A phenylalanine on a helix, with leucine and valine nearby and charged residues just beyond, marks this site on a death-on-curing family toxin from the type II toxin-antitoxin system of a Chloroflexota bacterium. An 89-residue minibinder meets it mainly through helices 3 and 4. All structures here are models, and all binding effects are predicted from them, not measured.

Target: MAIYLTALDVEALHVFVMERTGNAPASLRDRALLESAVMRPQMAVHYANADLLAQCALLAVGISQAQAFVDGNKRTAFIAADVFLRANGCLFTEDPLEMARRLEAVASRGGSEEETTAGFAQCLRANVILSQFG

Starting binder: MEEDEFDFFFSSKADFSGDDYDAIEKKFEEEFKKFAEKMKLSPGEQRFFRVLFRLMFRQAKRNGMKPIFEEFVEFFIYHFEFFRELEDI

Structure prediction before any mutation:
Amino acid sequence: MAIYLTALDVEALHVFVMERTGNAPASLRDRALLESAVMRPQMAVHYANADLLAQCALLAVGISQAQAFVDGNKRTAFIAADVFLRANGCLFTEDPLEMARRLEAVASRGGSEEETTAGFAQCLRANVILSQFG
Amino acid sequence: MEEDEFDFFFSSKADFSGDDYDAIEKKFEEEFKKFAEKMKLSPGEQRFFRVLFRLMFRQAKRNGMKPIFEEFVEFFIYHFEFFRELEDI
């Protein structure tokens, strides 16, 4: 079973990434949207046998598209994905900035939420390895 | 001077040879407080480190591994400096 982020974890990540990029933390527009987004990975294990990278993609796309924060949803989605992978024994094969650019490129193709999630998962499968921690 | 303090903290290893992960967690909290004070981490930076600590500590515990505080700090610093540039995603 994977180690999952809570909504409170994601709020902490949002504060961090906003501060690091020179911005004030933005208000949480809708807590229920955030809670729903963070639950999607483990729901997908139960209902669809989602593997770890599919779960990571669901988390990232869920946070990015839910618009639960007034600002910083994309940045929060990326750091949440990075933290989720590391907590579960995975690392990007490239530096995080380049990975962020690749994931943004997938999101910019257009398409349904499901198509974007599948694209994120494919990108992750090509660019993630097992961590030296594990 | 700051490099010496930073090197000291990175070389500060707690002996986690026991089975009591609660005791290890307490010792990590003490080390984190020292780290946060010396580096003058903001409340948001401290919350971020605590998220990383909780998740990675849980990973180590689940896998029967001994957590190494230096690895948590390395993970924090790596992302701390890197996310400074993560503005336009």

Mutations always refer to the binder. Each mutant is built on, and compared with, the best design so far: the working design.

## Mutant 1

Q: Suppose F48Y+F75L were present. Would binding be poorer?

A: No, it is predicted to be about as good. Y48 on helix 3 keeps phenylalanine's hydrophobic contacts with target L13, F16 and I79, and L75 on helix 4 still meets target R86. Binder M56 and Y78 add contacts near that arginine, to no evident benefit. Neither mutation is kept.

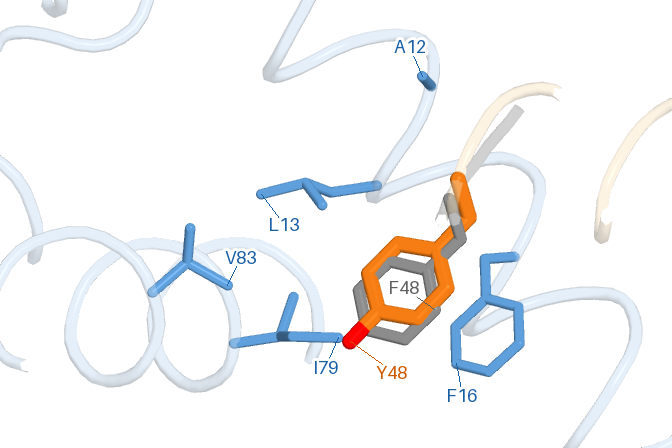
F48Y near target L13, F16 and I79, with the old side chain gray, the new one orange and target residues blue. Throughout, dashed lines are the polar contacts of just the one model drawn; some don't hold up in repeat predictions, and the text doesn't count them.

## Mutant 2

Q: True or false: E71K+F82Y+I89A binds less tightly than the working design.

A: True, as modelled. Y82 on helix 4 adds target F78 to its P96 and L97 contacts, and K71 only grazes the target. Alanine in the terminal loop gives up isoleucine's hold on target K74 and A100, a plausible source of the loss.

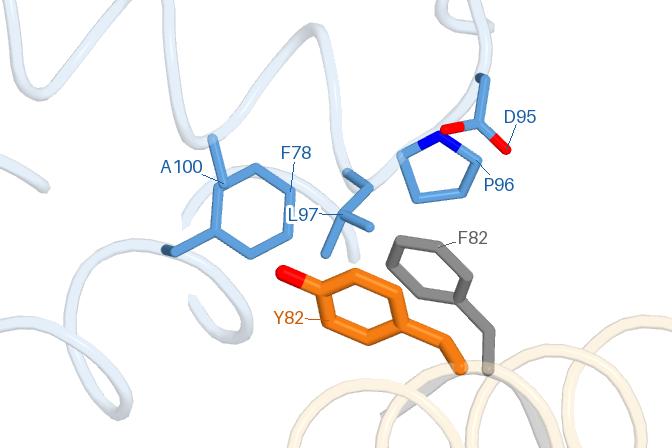
F82Y beside target F78, P96 and L97.

## Mutant 3

Q: What verdict would you give R62K+E71G?

A: Unfavourable; predicted binding goes down. Like arginine, K62 on helix 3 hydrogen-bonds to the backbone of target M1 and touches I3. Position 71 makes no lasting contact either way. The contacts do not explain the loss, though glycine may loosen helix 4.

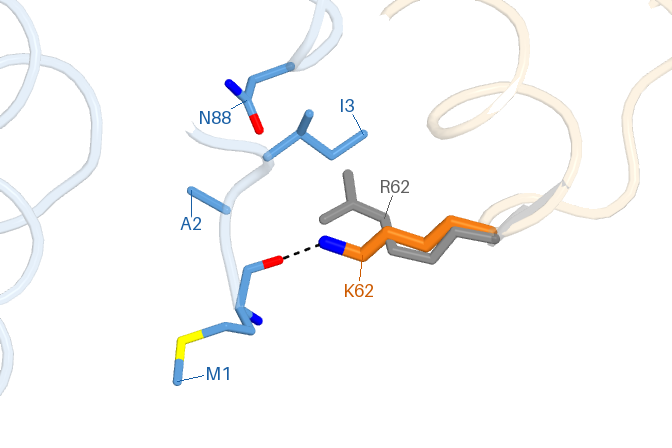
R62K beside target M1 and I3.

## Mutant 4

Q: Is Q59L+I89F a gain or a loss?

A: Seemingly a loss, in the model. L59 on helix 3 only brushes the target, where glutamine rested against I3 and A87. The bulkier F89 adds target R75, but the binder shifts: its S42 loses a hydrogen bond to target E19, and its E45 a salt bridge to R20. A new bridge from binder R47 to E19 apparently cannot compensate.

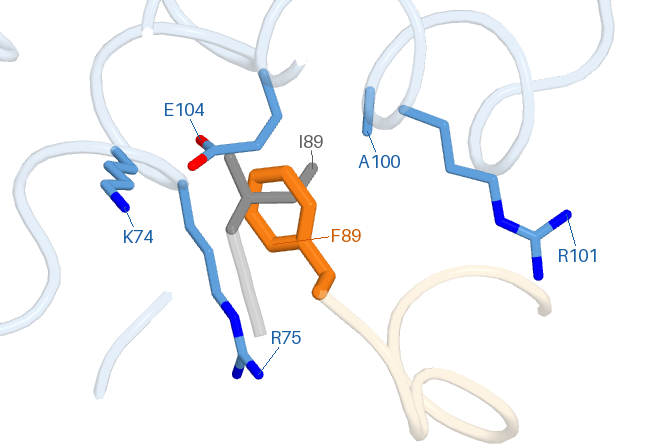
I89F among target K74, R75 and A100.

## Mutant 5

Q: What's the likely effect of L55Y+H79G?

A: A large predicted loss. The model cannot place this binder reliably. L55 on helix 3 had nestled against target L5 and A87, and H79 on helix 4 had hydrogen-bonded to target D82. Tyrosine may crowd the first spot, while glycine strips the second of its side chain.

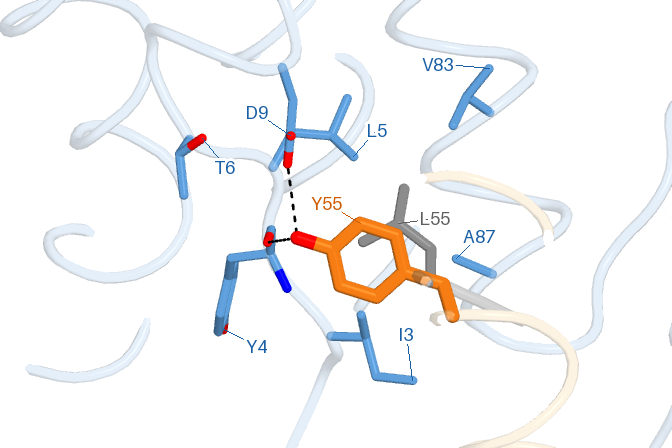
L55Y near target I3, L5 and A87.

## Mutant 6

Q: Suppose Q59Y+F75L+E87K were present. Would binding be poorer?

A: No, it is predicted to be better, and all three carry forward. Y59 keeps target I3 and A87 and extends to N88, G89 and G134. L75 stays against target R86, while K87 on helix 4 lets go of target T21. The added contacts of binder M56 and Y78 also appeared in mutant 1, so tyrosine's broad ring is the likeliest, though unproven, contributor.

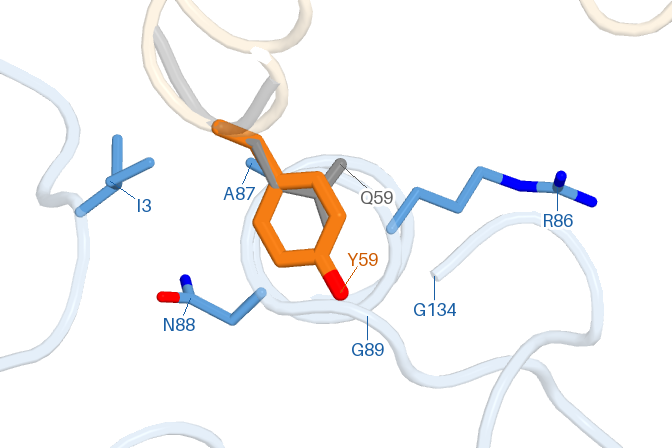
Q59Y beside target I3, A87, N88, G89 and G134.

## Mutant 7

Q: True or false: F48Y+L55G+E85K binds less tightly.

A: True, much less tightly by prediction. Y48 retains its neighbours, and K85 on helix 4 settles against target L97. G55, however, loses target L5 and scarcely reaches A87, while binder M56 and Y59 also shed contacts. Glycine probably leaves a hydrophobic gap and weakens the helix, though Y48 may share the blame.

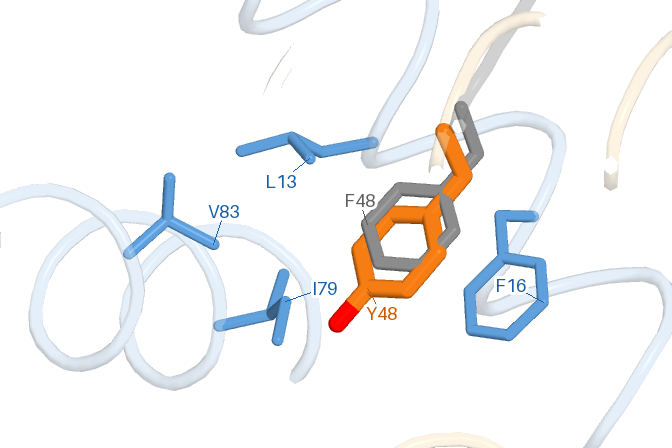
F48Y beside target L13, F16 and I79.

## Mutant 8

Q: What verdict would you give R54Y+R62V+L86S?

A: Very unfavourable; computed binding falls sharply. On helix 3, Y54 forfeits the salt bridge to target D9, and V62 cannot hydrogen-bond to the M1 backbone. On helix 4, the small, polar S86 nearly loses target L97. Any of these could matter.

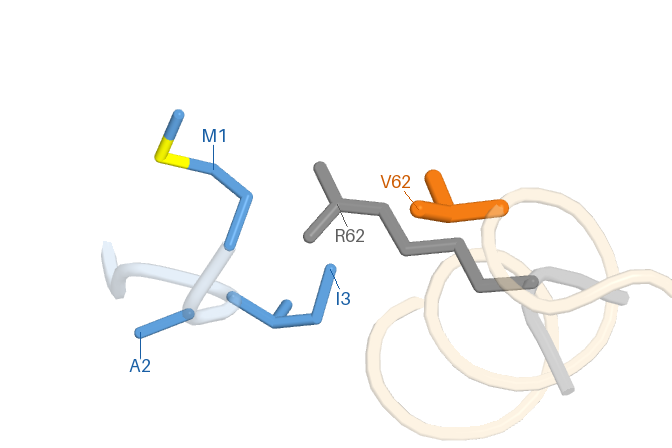
R62V near target M1 and I3.

## Mutant 9

Q: Would you call V51I+F83S a gain or a loss?

A: A predicted gain, and both are kept. I51 on helix 3 lies against target D9, as valine did. S83 on helix 4 retains target R20 but releases V17, F78 and I79. Binder L86 now reaches F78 and I79, so removing the ring may let its neighbours settle better.

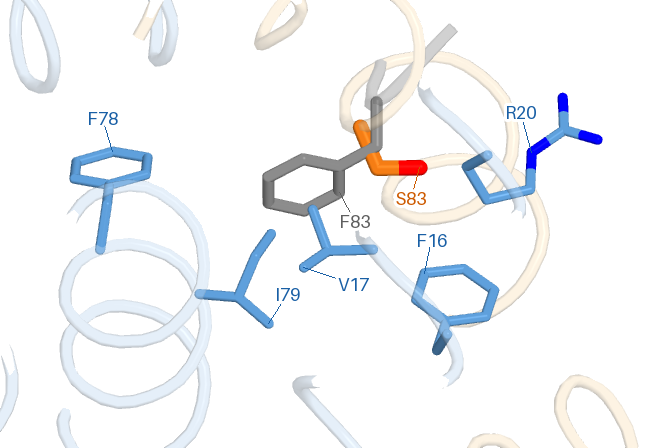
F83S among target V17, R20, F78 and I79.

## Mutant 10

Q: What's the likely effect of L55G+I89Q?

A: A steep drop in predicted binding, with no dependable placement of the binder. L55 had covered target I3, L5 and A87, and I89 had touched target K74, R75 and A100. Glycine and polar glutamine presumably replace those hydrophobic contacts poorly.

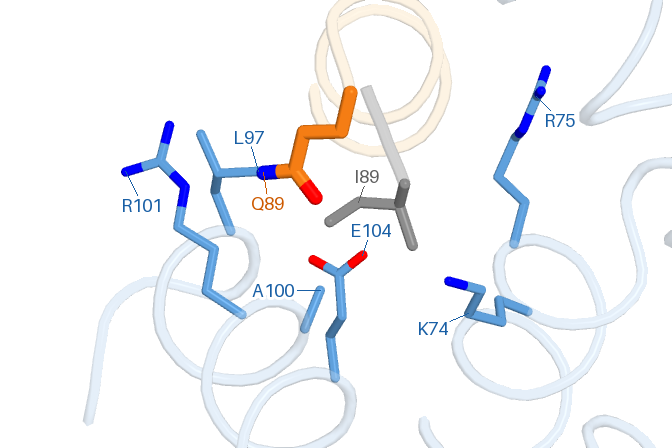
I89Q, laid onto the earlier design's pose, near target K74, R75 and A100.

## Mutant 11

Q: Suppose M56H+F82V were present. Would binding suffer?

A: No, it is expected to improve, and both join the working design. H56 on helix 3 keeps methionine's contacts with target R86 and A87. V82 holds target P96 but leaves F78 and I79, and binder Y78 takes over from H79 in hydrogen-bonding to target D82. A smaller side chain may again help helix 4 fit, though neither mutation is tested alone.

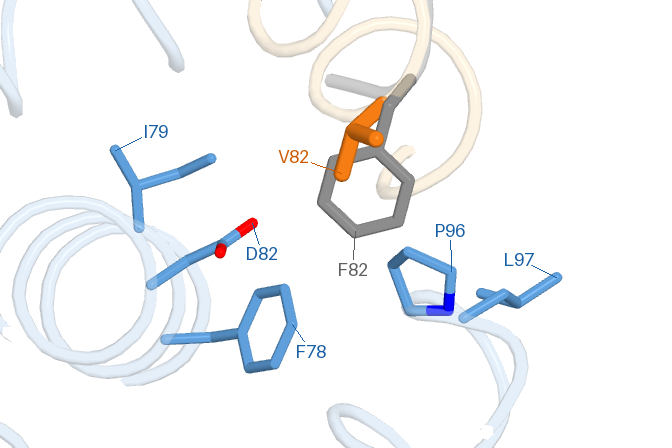
F82V near target F78, I79 and P96.

## Mutant 12

Q: True or false: F48Y+R62E binds less tightly.

A: True, and the predicted loss is large. Y48 preserves contacts with target L13, F16 and V83. E62 drifts from target M1 and I3, and its carboxylate cannot donate arginine's hydrogen bond. That offers one explanation without clearing Y48.

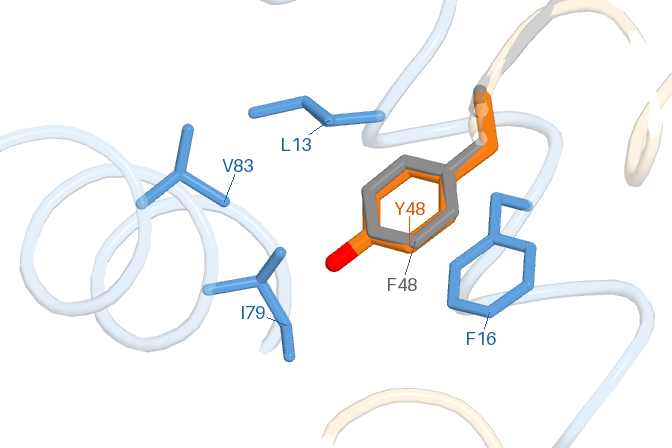
F48Y beside target L13, F16 and V83.

## Mutant 13

Q: What verdict would you give E71G+E74K+I89Q?

A: Unfavourable; modelled binding declines. Positions 71 and 74 on helix 4 stay clear of the target. Q89 loses target K74 and R75 and only skims A100 and R101, again suggesting that isoleucine suits this patch, although glycine could also cost helix stability.

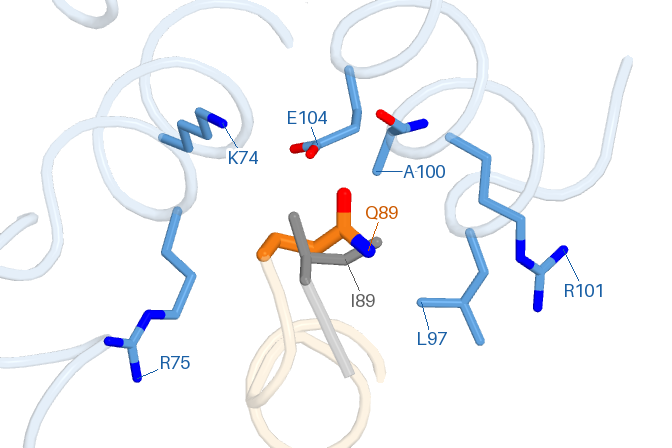
I89Q among target K74, R75, A100 and R101.

## Mutant 14

Q: Is F48Y+R58L a gain or a loss?

A: A heavy loss, as computed. L58 on helix 3 touches target I3 just as arginine did, and Y48 even adds target I79. Binder Y78, H79 and I89 lose some contacts while others form, which hardly explains so large a drop.

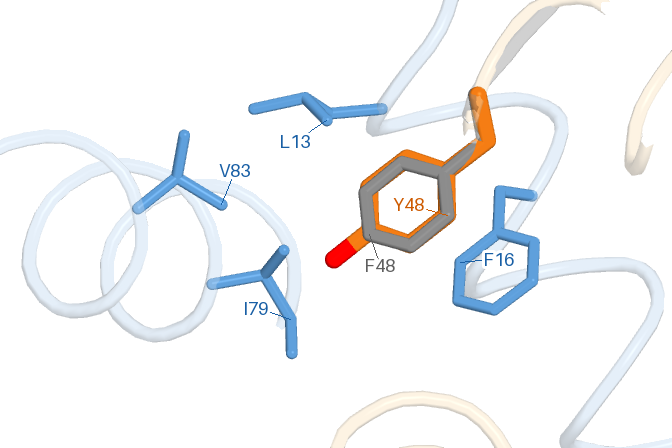
F48Y among target L13, F16, I79 and V83.

## Mutant 15

Q: What's the likely effect of D15K+R58L?

A: No real change in predicted binding, so neither is kept. Loop position 15 stays off the interface, and L58 maintains contact with target I3. Leucine's apparent harmlessness here points to F48Y as the trouble in mutant 14.

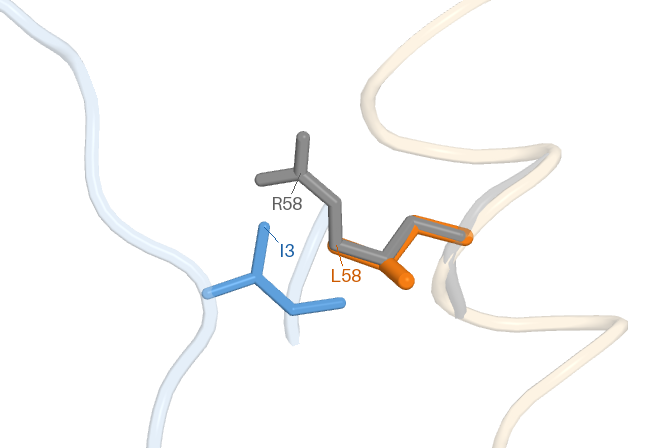
R58L beside target I3.

## Mutant 16

Q: Suppose E45M+S83W were present. Would binding be poorer?

A: Yes, poorer by prediction. M45 on helix 3 keeps target F16 and adds R20. W83 trades R20 for target F78, I79 and D82, but binder F48 and H79 lose target V83, and binder F80 loses F16. As mutant 9 suggested, bulk here may disturb the neighbours.

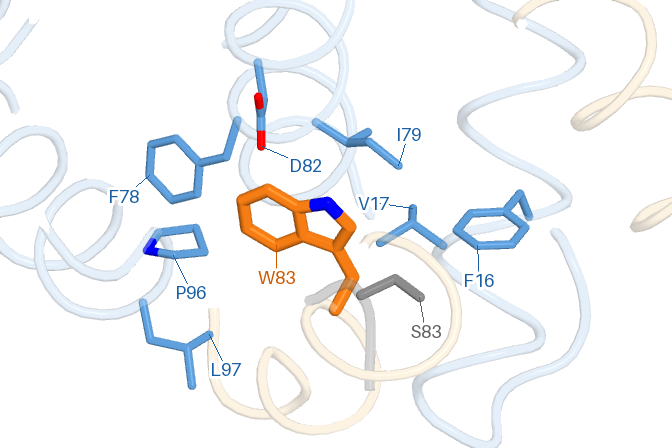
S83W among target F16, F78, I79 and D82.

## Mutant 17

Q: True or false: S17T+F48Y binds less tightly.

A: True; it is predicted to bind far less tightly. Loop position 17 is away from the target before and after. Y48 keeps target L13 and F16 but loses V83, and binder I89 loses target A100. Tyrosine's hydroxyl may sit badly in this hydrophobic patch as the interface now stands, although the starting design seemed to tolerate it.

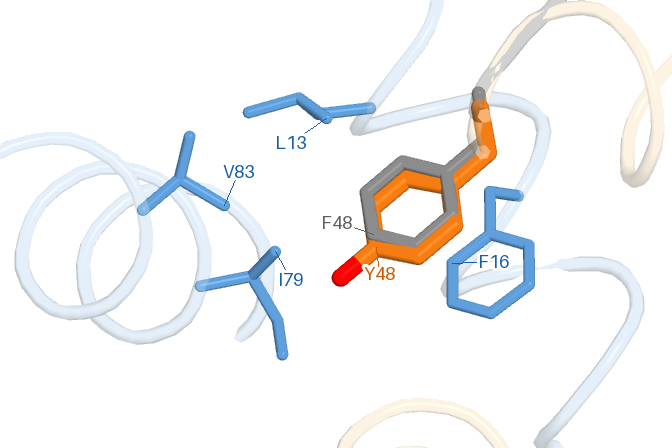
F48Y near target L13, F16 and V83.

## What the target wants

The best design is mutant 11, carrying V51I+M56H+Q59Y+F75L+F82V+F83S+E87K. Its modelled interface is confident, and it is predicted to bind far better than the start.

Final binder: MEEDEFDFFFSSKADFSGDDYDAIEKKFEEEFKKFAEKMKLSPGEQRFFRILFRLHFRYAKRNGMKPIFEEFVELFIYHFEVSRELKDI

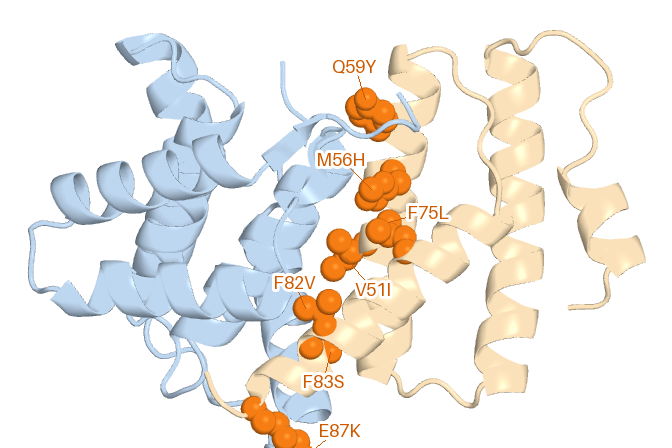
The final complex, with the target pale blue, the binder pale orange and side chains that differ from the start as orange spheres.

Since mutations came in groups, individual preferences are inferences. On helix 3, the predictions favor a hydrophobic centre: F48 against target L13, F16 and V83, and L55 against I3, L5 and A87. Around it, they favor a tyrosine at 59 reaching target N88 and G89, and arginines at 54 and 62 for target D9 and the M1 backbone. Position 58 accepts arginine or leucine.

On helix 4, they favor small side chains at 82 and 83, with Y78 and H79 at target D82, F80 against F16 and R20, and L86 against F78 and I79. The terminal I89 covers target K74, R75, A100 and R101.

They argue against tyrosine at 48 in the improved design, glycine or tyrosine at 55, large rings at 83, glycine within helix 4, and the replacements tried for R62 and I89. Extra contacts alone do not ensure better predicted binding; a side chain must also leave its neighbours room.